The binder covered a largely acidic surface of a MarR family transcriptional regulator from Halobacteria, formed by neighbouring helices and their adjoining loops. Among its glutamates and aspartates lay a less polar patch of methionine, isoleucine, threonine, alanine and proline. The binder was an antibody Fv with a heavy and a light chain.

Target sequence: MPNSRRPIAPAEKNVLDHLEAYLEEPGDTDPLTREMAITYLAEQEIRPADARDIIEQLLLKGYLYEVGDEIRIPPRS

Starting design: VH: EVQLVQSGAEVKKPGASVKVSCKASGYTFTDYVIHWVRQAPGQGLEWIGGILPAIGIAVYRRKFQGRVTMTADTSTSTVYMELSSLRSEDTAVYYCARRLTGIMAYVWGQGTLVTVSS VL: DVQVTQSPSSLSASVGDRVTITCRSSQSLIDIDGKNLLSWYLHKPGKAPQLLIYEGSNRASGVPDRFSGSGSGTDFTLTISSLQPEDFATYYCMQSLRGQFTFGQGTKVEIK

Computed backbone of the complex, before any changes:
Amino acid sequence: MPNSRRPIAPAEKNVLDHLEAYLEEPGDTDPLTREMAITYLAEQEIRPADARDIIEQLLLKGYLYEVGDEIRIPPRS
Amino acid sequence: EVQLVQSGAEVKKPGASVKVSCKASGYTFTDYVIHWVRQAPGQGLEWIGGILPAIGIAVYRRKFQGRVTMTADTSTSTVYMELSSLRSEDTAVYYCARRLTGIMAYVWGQGTLVTVSS
Amino acid sequence: DVQVTQSPSSLSASVGDRVTITCRSSQSLIDIDGKNLLSWYLHKPGKAPQLLIYEGSNRASGVPDRFSGSGSGTDFTLTISSLQPEDFATYYCMQSLRGQFTFGQGTKVEIK
Repeated sequence: MPNSRRPIAPAEKNVLDHLEAYLEEPGDTDPLTREMAITYLAEQEIRPADARDIIEQLLLKGYLYEVGDEIRIPPRS
Repeated sequence: EVQLVQSGAEVKKPGASVKVSCKASGYTFTDYVIHWVRQAPGQGLEWIGGILPAIGIAVYRRKFQGRVTMTADTSTSTVYMELSSLRSEDTAVYYCARRLTGIMAYVWGQGTLVTVSS
Repeated sequence: DVQVTQSPSSLSASVGDRVTITCRSSQSLIDIDGKNLLSWYLHKPGKAPQLLIYEGSNRASGVPDRFSGSGSGTDFTLTISSLQPEDFATYYCMQSLRGQFTFGQGTKVEIK
């Protein structure tokens, strides 16, 4: 695993874990956008403002990436 | 205490639209998803979708996509569900619901009967 | 979509009977915290659904001890140990995985 990514805080890890679980459940074809992620995370008791900021940090740190509007998790990162 | 109070019963003709309101109190309105569920006579409970007022974005069950619109008015702490192109099978009691804090369970509004008849 | 199926669709019972209702999910309902995102509701006409059991097995506040939930993953059971007159109603399981709801079709418990 590369050491180039900055470490993440416990709250960021918690968000990443929720998004991994969401994305690893094969299901319907609806893409996971930032807005849908914030909505899902609100149901996980993560305030929308905090979720938005944490998703941004995970994107900047390379734990998430976007293809169009869709959020994805890099393999083996 | 969390309370969800819905608008009154509606009678509509096929092809019309209906807009049901759900006024919320007792919590930070913008931070929680409001879900909508219905029950047609003699049928089970059916989820329609949910809206997060903080961002004004709704997620709809695929069956309803294209006919349902959910909106939120933060100034009145009210969520609206509008269902268009009504058919007789849309006759149902419509409920709003919000997650309880700390557990995966929900508080429900009192229900709104919508009757679609010619 | 996650689908949940209840059995039976209806049953007839007498006061004092033990009643068992099952709910089967098309996929596991265990979240990342190990909680089963399956709840049970009682519903009577003209009233909002009443929560009985949350997270698979936890009795909601004010719900009598005769109601219990069990199971994990894909298979869940609601048990009423001694049916009372107020328990004749329709019962629903509901999954809430990924913030979207699916209800079972319901089980109508009728007086024999």

All structures and outcomes here came from computed predictions of the interface, not from measurements of binding. Residues were numbered sequentially along each chain.

## Trial 1: heavy Arg99

The edit was heavy Arg99 to Tyr, in CDR-H3. The arginine had formed a salt bridge with target Glu45 and a hydrogen bond to the backbone of target Glu43. Compared with the starting design, this was predicted to be very harmful, and it was dropped. No reliable bound structure emerged, probably because a neutral ring could not replace the charge pairing.

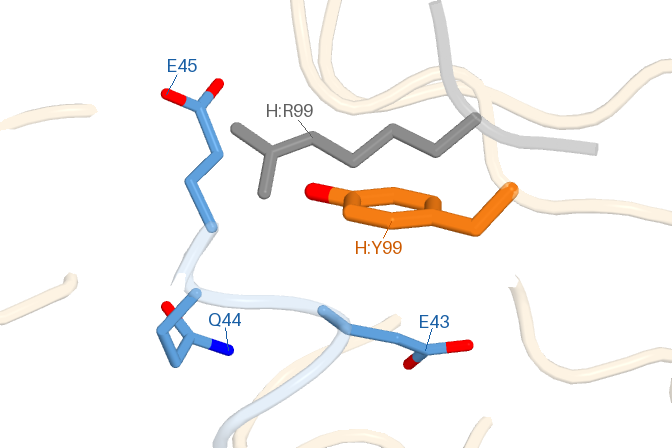
Heavy Arg99 to Tyr, with the old side chain in gray, the new one in orange, and target Glu43, Gln44 and Glu45 in blue. Each close-up shows one of several predicted models, with close polar atoms joined by dashes; the text goes by what most predictions agree on, which may be fewer bonds.

## Trial 2: light Gln100

Light Gln100 to Arg altered a CDR-L3 residue that had only grazed target Tyr22. The edit was expected neither to help nor to hurt, so the starting design stayed. In this variant the arginine found no stable partner, and heavy Arg62 lost its salt bridge to target Asp30.

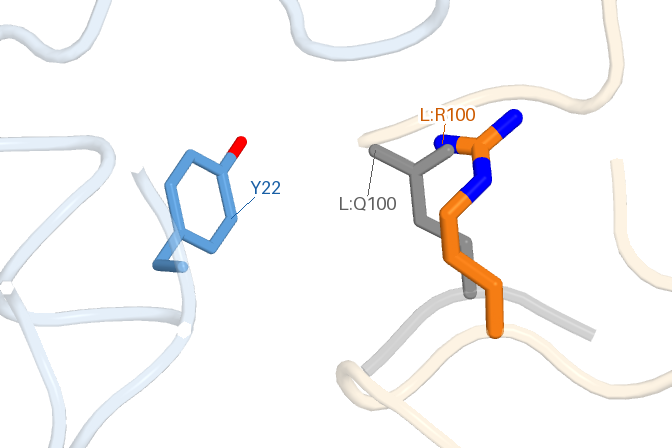
Light Gln100 to Arg, beside target Tyr22.

## Trial 3: heavy Asp31, Arg99 and Thr101

This trial combined heavy Asp31 to Arg in CDR-H1 with heavy Arg99 to Tyr and Thr101 to Tyr in CDR-H3. The aspartate had rested on target Pro48, the arginine had held target Glu43 and Glu45, and the threonine had brushed the latter. The set was predicted to weaken binding greatly and was discarded. The binder could not be placed with confidence. Replacing heavy Arg99 was a plausible cause on its own, so the effects of the other edits remained unknown.

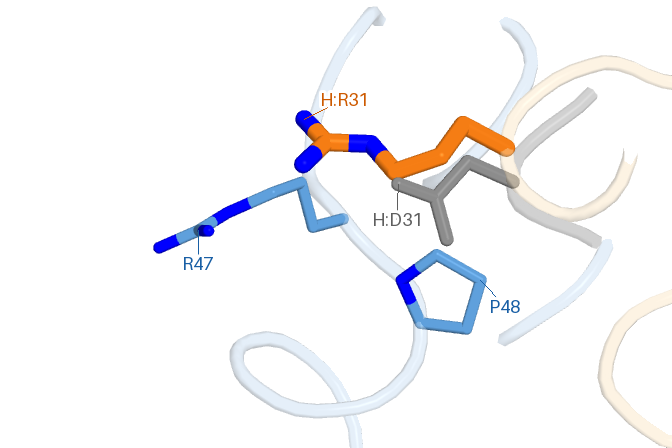
Heavy Asp31 to Arg near target Arg47 and Pro48, with the variant laid onto the earlier design's pose.

## Trial 4: heavy Val33

Heavy Val33 to Tyr enlarged a CDR-H1 residue that had sat against target Glu43. It was expected to hurt badly and was not kept. The model gave no dependable complex; a likely reason was that the space occupied by valine could not take a large ring.

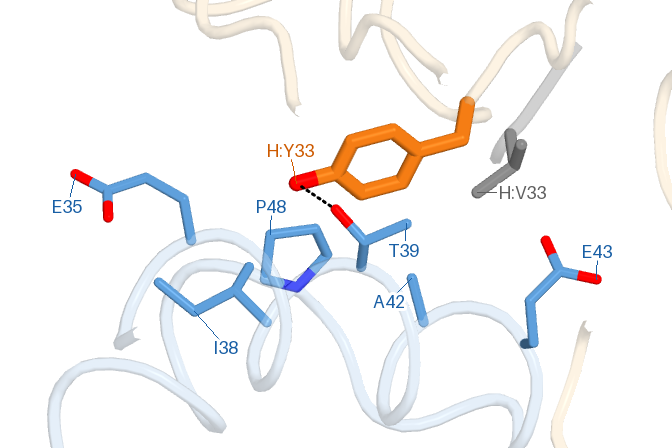
Heavy Val33 to Tyr, with target residues including Thr39, Ala42 and Glu43.

## Trial 5: light Arg98

Light Arg98 to Glu reversed the charge of a CDR-L3 residue lying against target Tyr22, Glu25 and Tyr40. Much weaker binding was predicted, and the arginine stayed. The bound arrangement became uncertain. The glutamate presumably faced repulsion from target Glu25 and offered the tyrosines less surface to pack against.

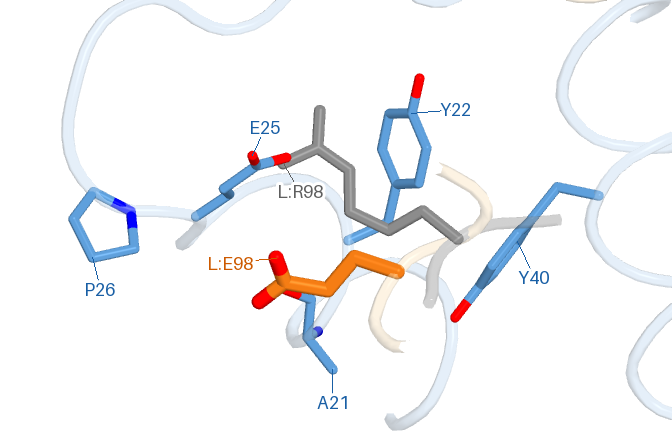
Light Arg98 to Glu, with target residues including Tyr22, Glu25 and Tyr40.

## Trial 6: heavy Ala54

In CDR-H2, heavy Ala54 to Leu added bulk where the alanine had met target Pro48. The edit was predicted to be harmful and was set aside. Leucine still reached the proline, but neighbouring heavy Ile55 lost contact with target Ile38, suggesting that the larger side chain disturbed the fit of the loop.

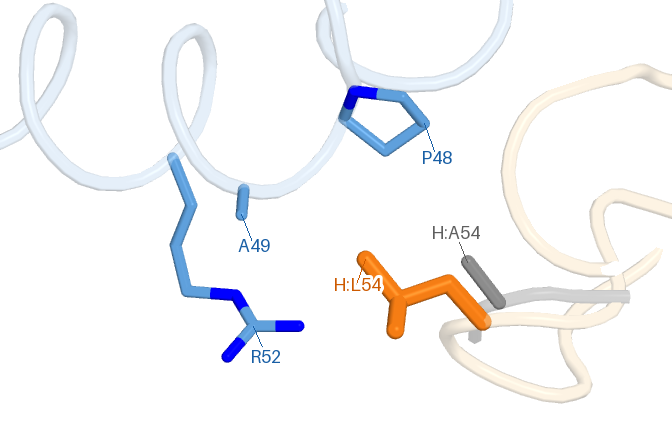
Heavy Ala54 to Leu, near target Pro48, Ala49 and Arg52.

## Trial 7: light Asp33

Light Asp33 to Tyr replaced a CDR-L1 residue that had made no lasting contact with the target. It was predicted to strengthen binding, and the variant became the best design so far. The tyrosine formed hydrogen bonds to target Asn14 and His18 and lay against the histidine. These contacts may have contributed, but so may the simple removal of a negative charge near an acidic surface.

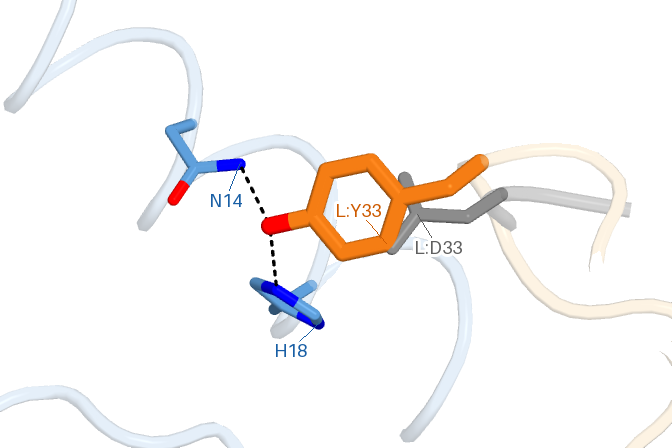
Light Asp33 to Tyr, with target Asn14 and His18.

## Trial 8: heavy Met104 and Tyr106, light Gln100

Heavy Met104 to Asn and Tyr106 to Lys, both in CDR-H3, accompanied light Gln100 to Arg. The methionine had skimmed target Glu43 and Gln44, the tyrosine had hydrogen-bonded to target Glu43, and the glutamine had grazed target Tyr22. Together the edits were expected to help, and all were carried forward.

Light Arg100 now formed a salt bridge with target Asp30, while neither new heavy residue held a stable contact. Heavy Asp31 gained packing against target Arg47, as did heavy Val59 against target Met36, and light Ile32 shifted from target His18 to Ala21. Heavy His35 lost its packing against target Glu43, and heavy Gly102 its backbone hydrogen bond to target Glu45. Added positive charge plausibly suited the acidic surface, but no single edit could be credited, and the light edit alone had made no predicted difference earlier.

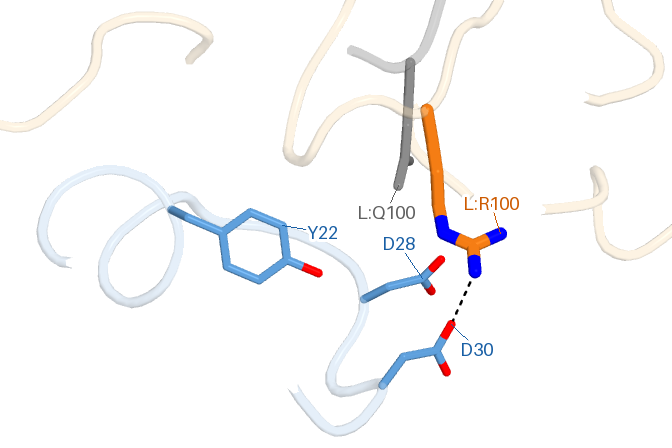
Light Gln100 to Arg, with target Tyr22, Asp28 and Asp30.

## Trial 9: heavy Ile57

Heavy Ile57 to Phe changed a CDR-H2 residue that had leaned on target Glu35. This was predicted to be helpful and joined the best design so far. The phenylalanine kept that contact and extended to target Met36 and Thr39, probably because a broad aromatic ring covered more of the helix face.

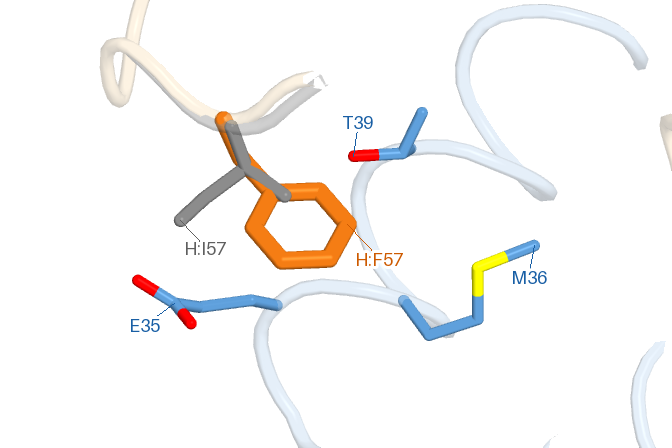
Heavy Ile57 to Phe, with target Glu35, Met36 and Thr39.

## Trial 10: heavy Asp31

Heavy Asp31 to Gln removed the charge from a residue resting on target Arg47 and Pro48. The edit was predicted to be harmless but brought no advantage and was not adopted. Glutamine kept both contacts, which suggested that they did not depend on charge. New hydrogen bonds linked light Tyr33 to the backbone of target Asp17 and light Arg98 to target Thr29, without evident benefit.

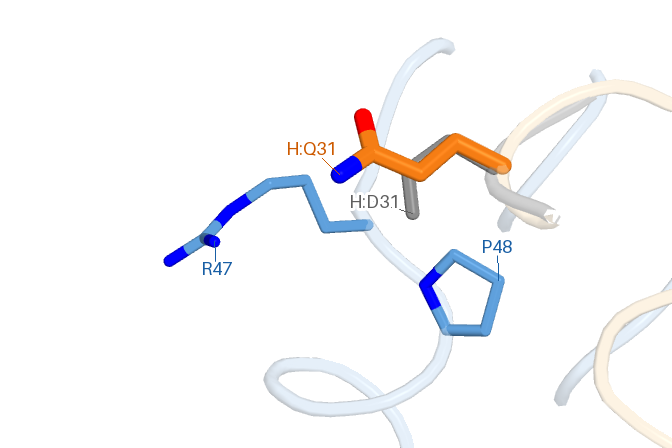
Heavy Asp31 to Gln, beside target Arg47 and Pro48.

## Trial 11: light Ser28

Light Ser28 to Arg placed a positive charge in CDR-L1, where the serine had made glancing contact with target Pro26. Predicted binding was about the same, and the serine stayed. The arginine also only brushed the proline and was presumably too peripheral for its charge to matter.

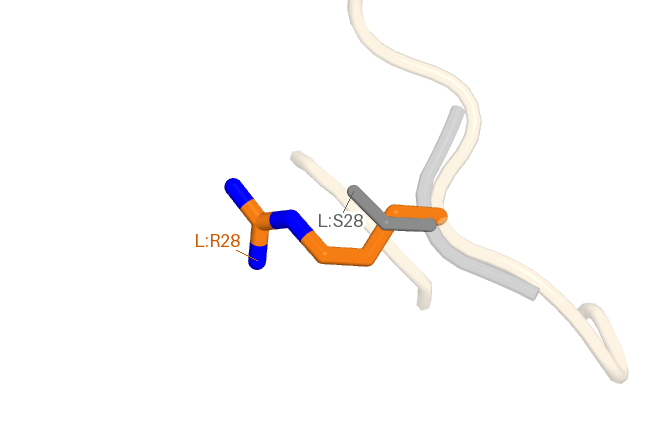
Light Ser28 to Arg, with no target residue close enough to be drawn.

## Trial 12: heavy His35

Heavy His35 to Ala shortened a CDR-H1 side chain that had hydrogen-bonded to target Glu43. It was expected to make little difference and was not carried forward. Alanine had no consistent target contact, while light Tyr33 gained a hydrogen bond to the backbone of target Asp17. The histidine's bond appeared dispensable, perhaps because heavy Val33 and Arg99 still engaged the same glutamate.

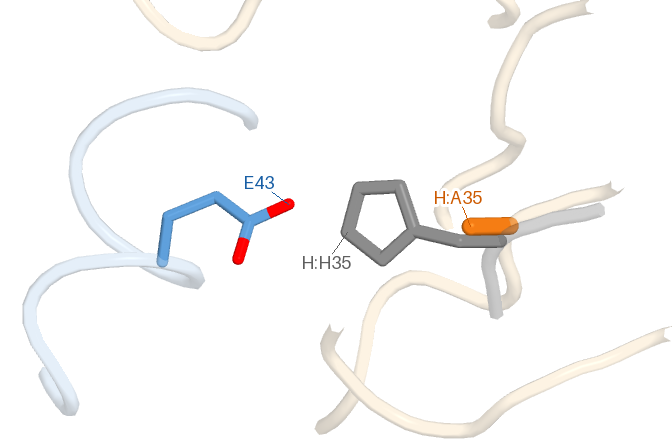
Heavy His35 to Ala, near target Glu43.

## Trial 13: light Gly99

Light Gly99 to Asn added a side chain in CDR-L3, where the glycine had scarcely reached target Tyr40. The edit was predicted to be neutral, leaving the best design so far unchanged. Asparagine packed against target Tyr40 and Glu43, and light Arg98 reached target Thr29. The contacts did not explain why no gain followed.

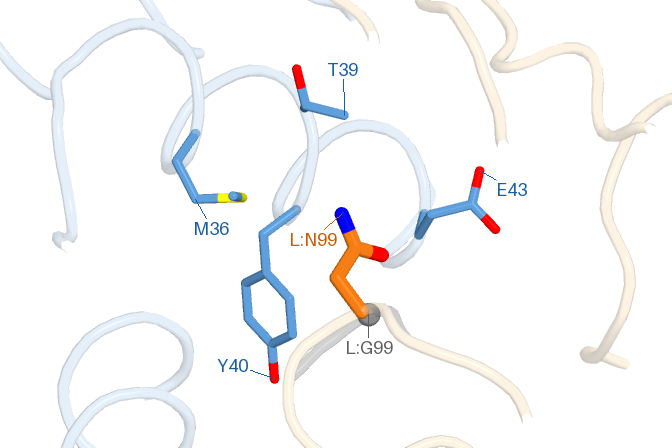
Light Gly99 to Asn, with target Met36, Thr39, Tyr40 and Glu43.

## Trial 14: light Tyr33

Light Tyr33 to Ser removed a ring that by this stage lay against target Asp17 and Ala21, with a hydrogen bond to the aspartate. This was predicted to be harmless, though no improvement, and the tyrosine was retained. Serine made no persistent contact. The earlier gain at this position therefore probably owed more to losing the aspartate than to adding the ring, although the surrounding design had changed in between.

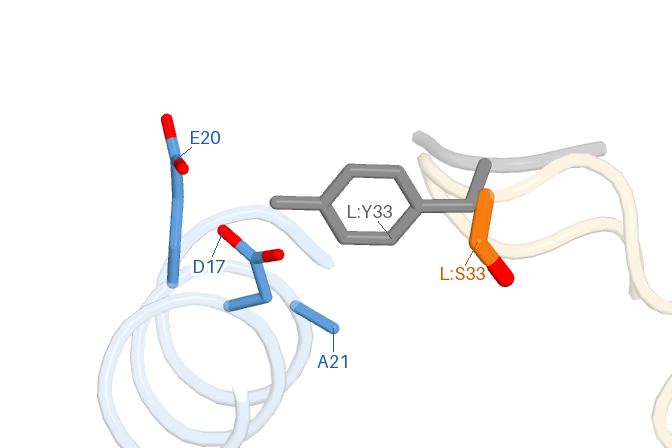
Light Tyr33 to Ser, with target Asp17, Glu20 and Ala21.

## Trial 15: heavy His35, Leu52 and Ile55

Heavy His35 to Arg was combined with heavy Leu52 to Ser and Ile55 to Gln in CDR-H2. The histidine had bonded to target Glu43, the leucine had covered target Ile38, Thr39, Ala42 and Pro48, and the isoleucine had met target Glu35 and Ile38. The combination was expected to hurt severely and was rejected. No trustworthy placement of the binder resulted. Losing hydrophobic cover was a likely cause, but crowding by the new arginine could not be excluded.

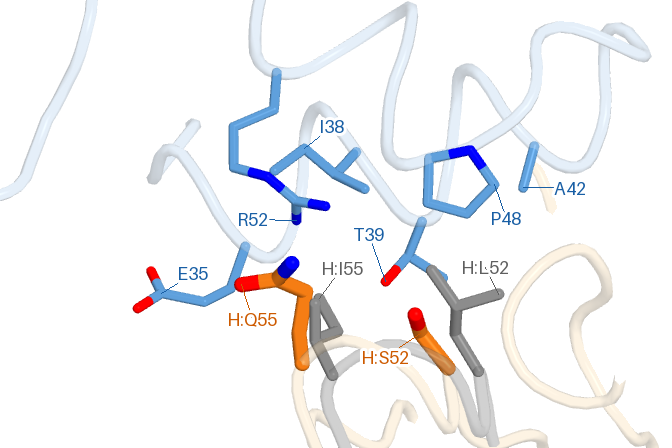
Heavy Ile55 to Gln and Leu52 to Ser, with target residues including Glu35, Ile38, Ala42 and Pro48.

## Trial 16: heavy Phe57

Heavy Phe57 to Tyr added a hydroxyl to the ring lying across target Glu35, Met36 and Thr39. It was predicted neither to strengthen nor to weaken binding, and phenylalanine stayed. Tyrosine covered the same residues, consistent with the ring being the useful feature. Light Tyr33 again gained a hydrogen bond to the backbone of target Asp17.

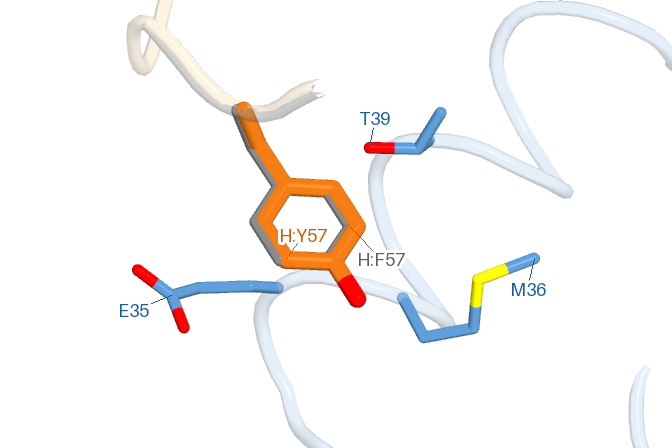
Heavy Phe57 to Tyr, beside target Glu35, Met36 and Thr39.

## Trial 17: heavy Phe57, Arg99 and Asn104

The heavy chain received Phe57 to Glu, Arg99 to Lys and Asn104 to Trp. The phenylalanine had spanned target Glu35, Met36 and Thr39, the arginine had held target Glu43 and Glu45, and the asparagine had just reached the latter. These edits were predicted to weaken binding and were not kept.

Heavy Glu57 touched only target Glu35, a like charge. Heavy Lys99 preserved the salt bridge to target Glu45 but lost the packing and the backbone hydrogen bond, and heavy Trp104 found no stable partner. Light Leu97 also lost contact with target Glu25. The changes at heavy positions 57 and 99 were both plausible causes, but the trial did not separate the edits.

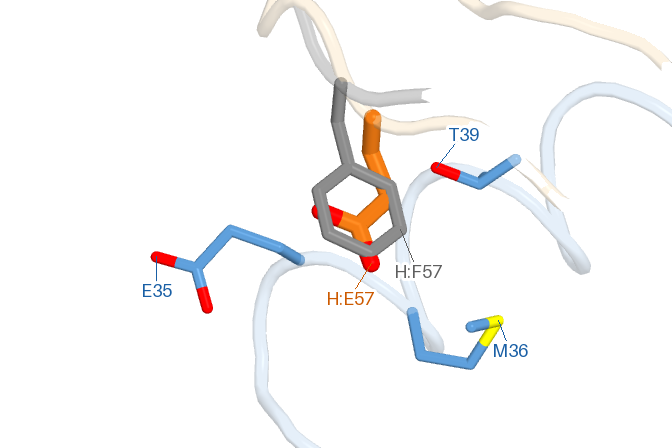
Heavy Phe57 to Glu, with target Glu35, Met36 and Thr39.

## The resulting design

The best design overall came from trial 9 and was predicted to bind far better than the start, with a confidently modelled interface. It carried heavy Ile57 to Phe, Met104 to Asn and Tyr106 to Lys, together with light Asp33 to Tyr and Gln100 to Arg.

Final design: VH: EVQLVQSGAEVKKPGASVKVSCKASGYTFTDYVIHWVRQAPGQGLEWIGGILPAIGFAVYRRKFQGRVTMTADTSTSTVYMELSSLRSEDTAVYYCARRLTGINAKVWGQGTLVTVSS VL: DVQVTQSPSSLSASVGDRVTITCRSSQSLIDIYGKNLLSWYLHKPGKAPQLLIYEGSNRASGVPDRFSGSGSGTDFTLTISSLQPEDFATYYCMQSLRGRFTFGQGTKVEIK

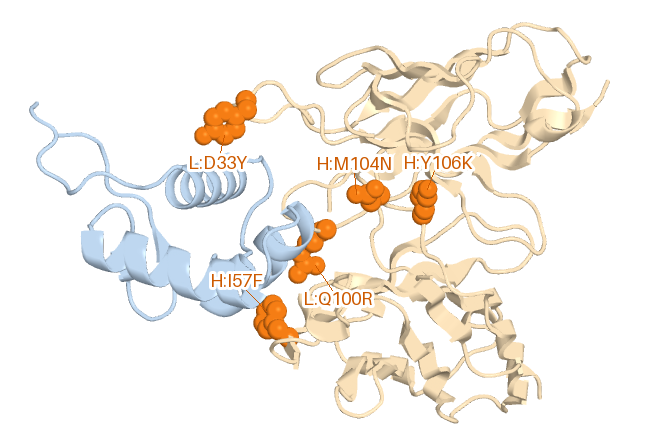
The final complex, with the target in pale blue, the binder in pale orange and the side chains that differ from the start as orange spheres.

## What the predictions favored

The predictions favored positive side chains placed directly against the target's acidic loops, above all heavy Arg99 at target Glu45 and light Arg98 at target Glu25 and nearby Tyr22. Light Arg100, paired with target Asp30, was favored only as part of a set with heavy Asn104 and Lys106. At light position 33, a neutral residue appeared preferable to aspartate.

Over the less polar patch, the predictions favored an aromatic ring, Phe or Tyr, at heavy position 57. Hydrophobic residues at heavy positions 52 and 55 also seemed important, although they were tested only in combination. Heavy Asp31 and His35 and light Ser28 and Gly99 each tolerated a substitution without gain.

The predicted liabilities to avoid were extra bulk at heavy Val33 or Ala54, loss of the positive charge at heavy position 99, acidic residues at light positions 33 or 98, and probably polar replacements for the hydrophobic side chains of CDR-H2.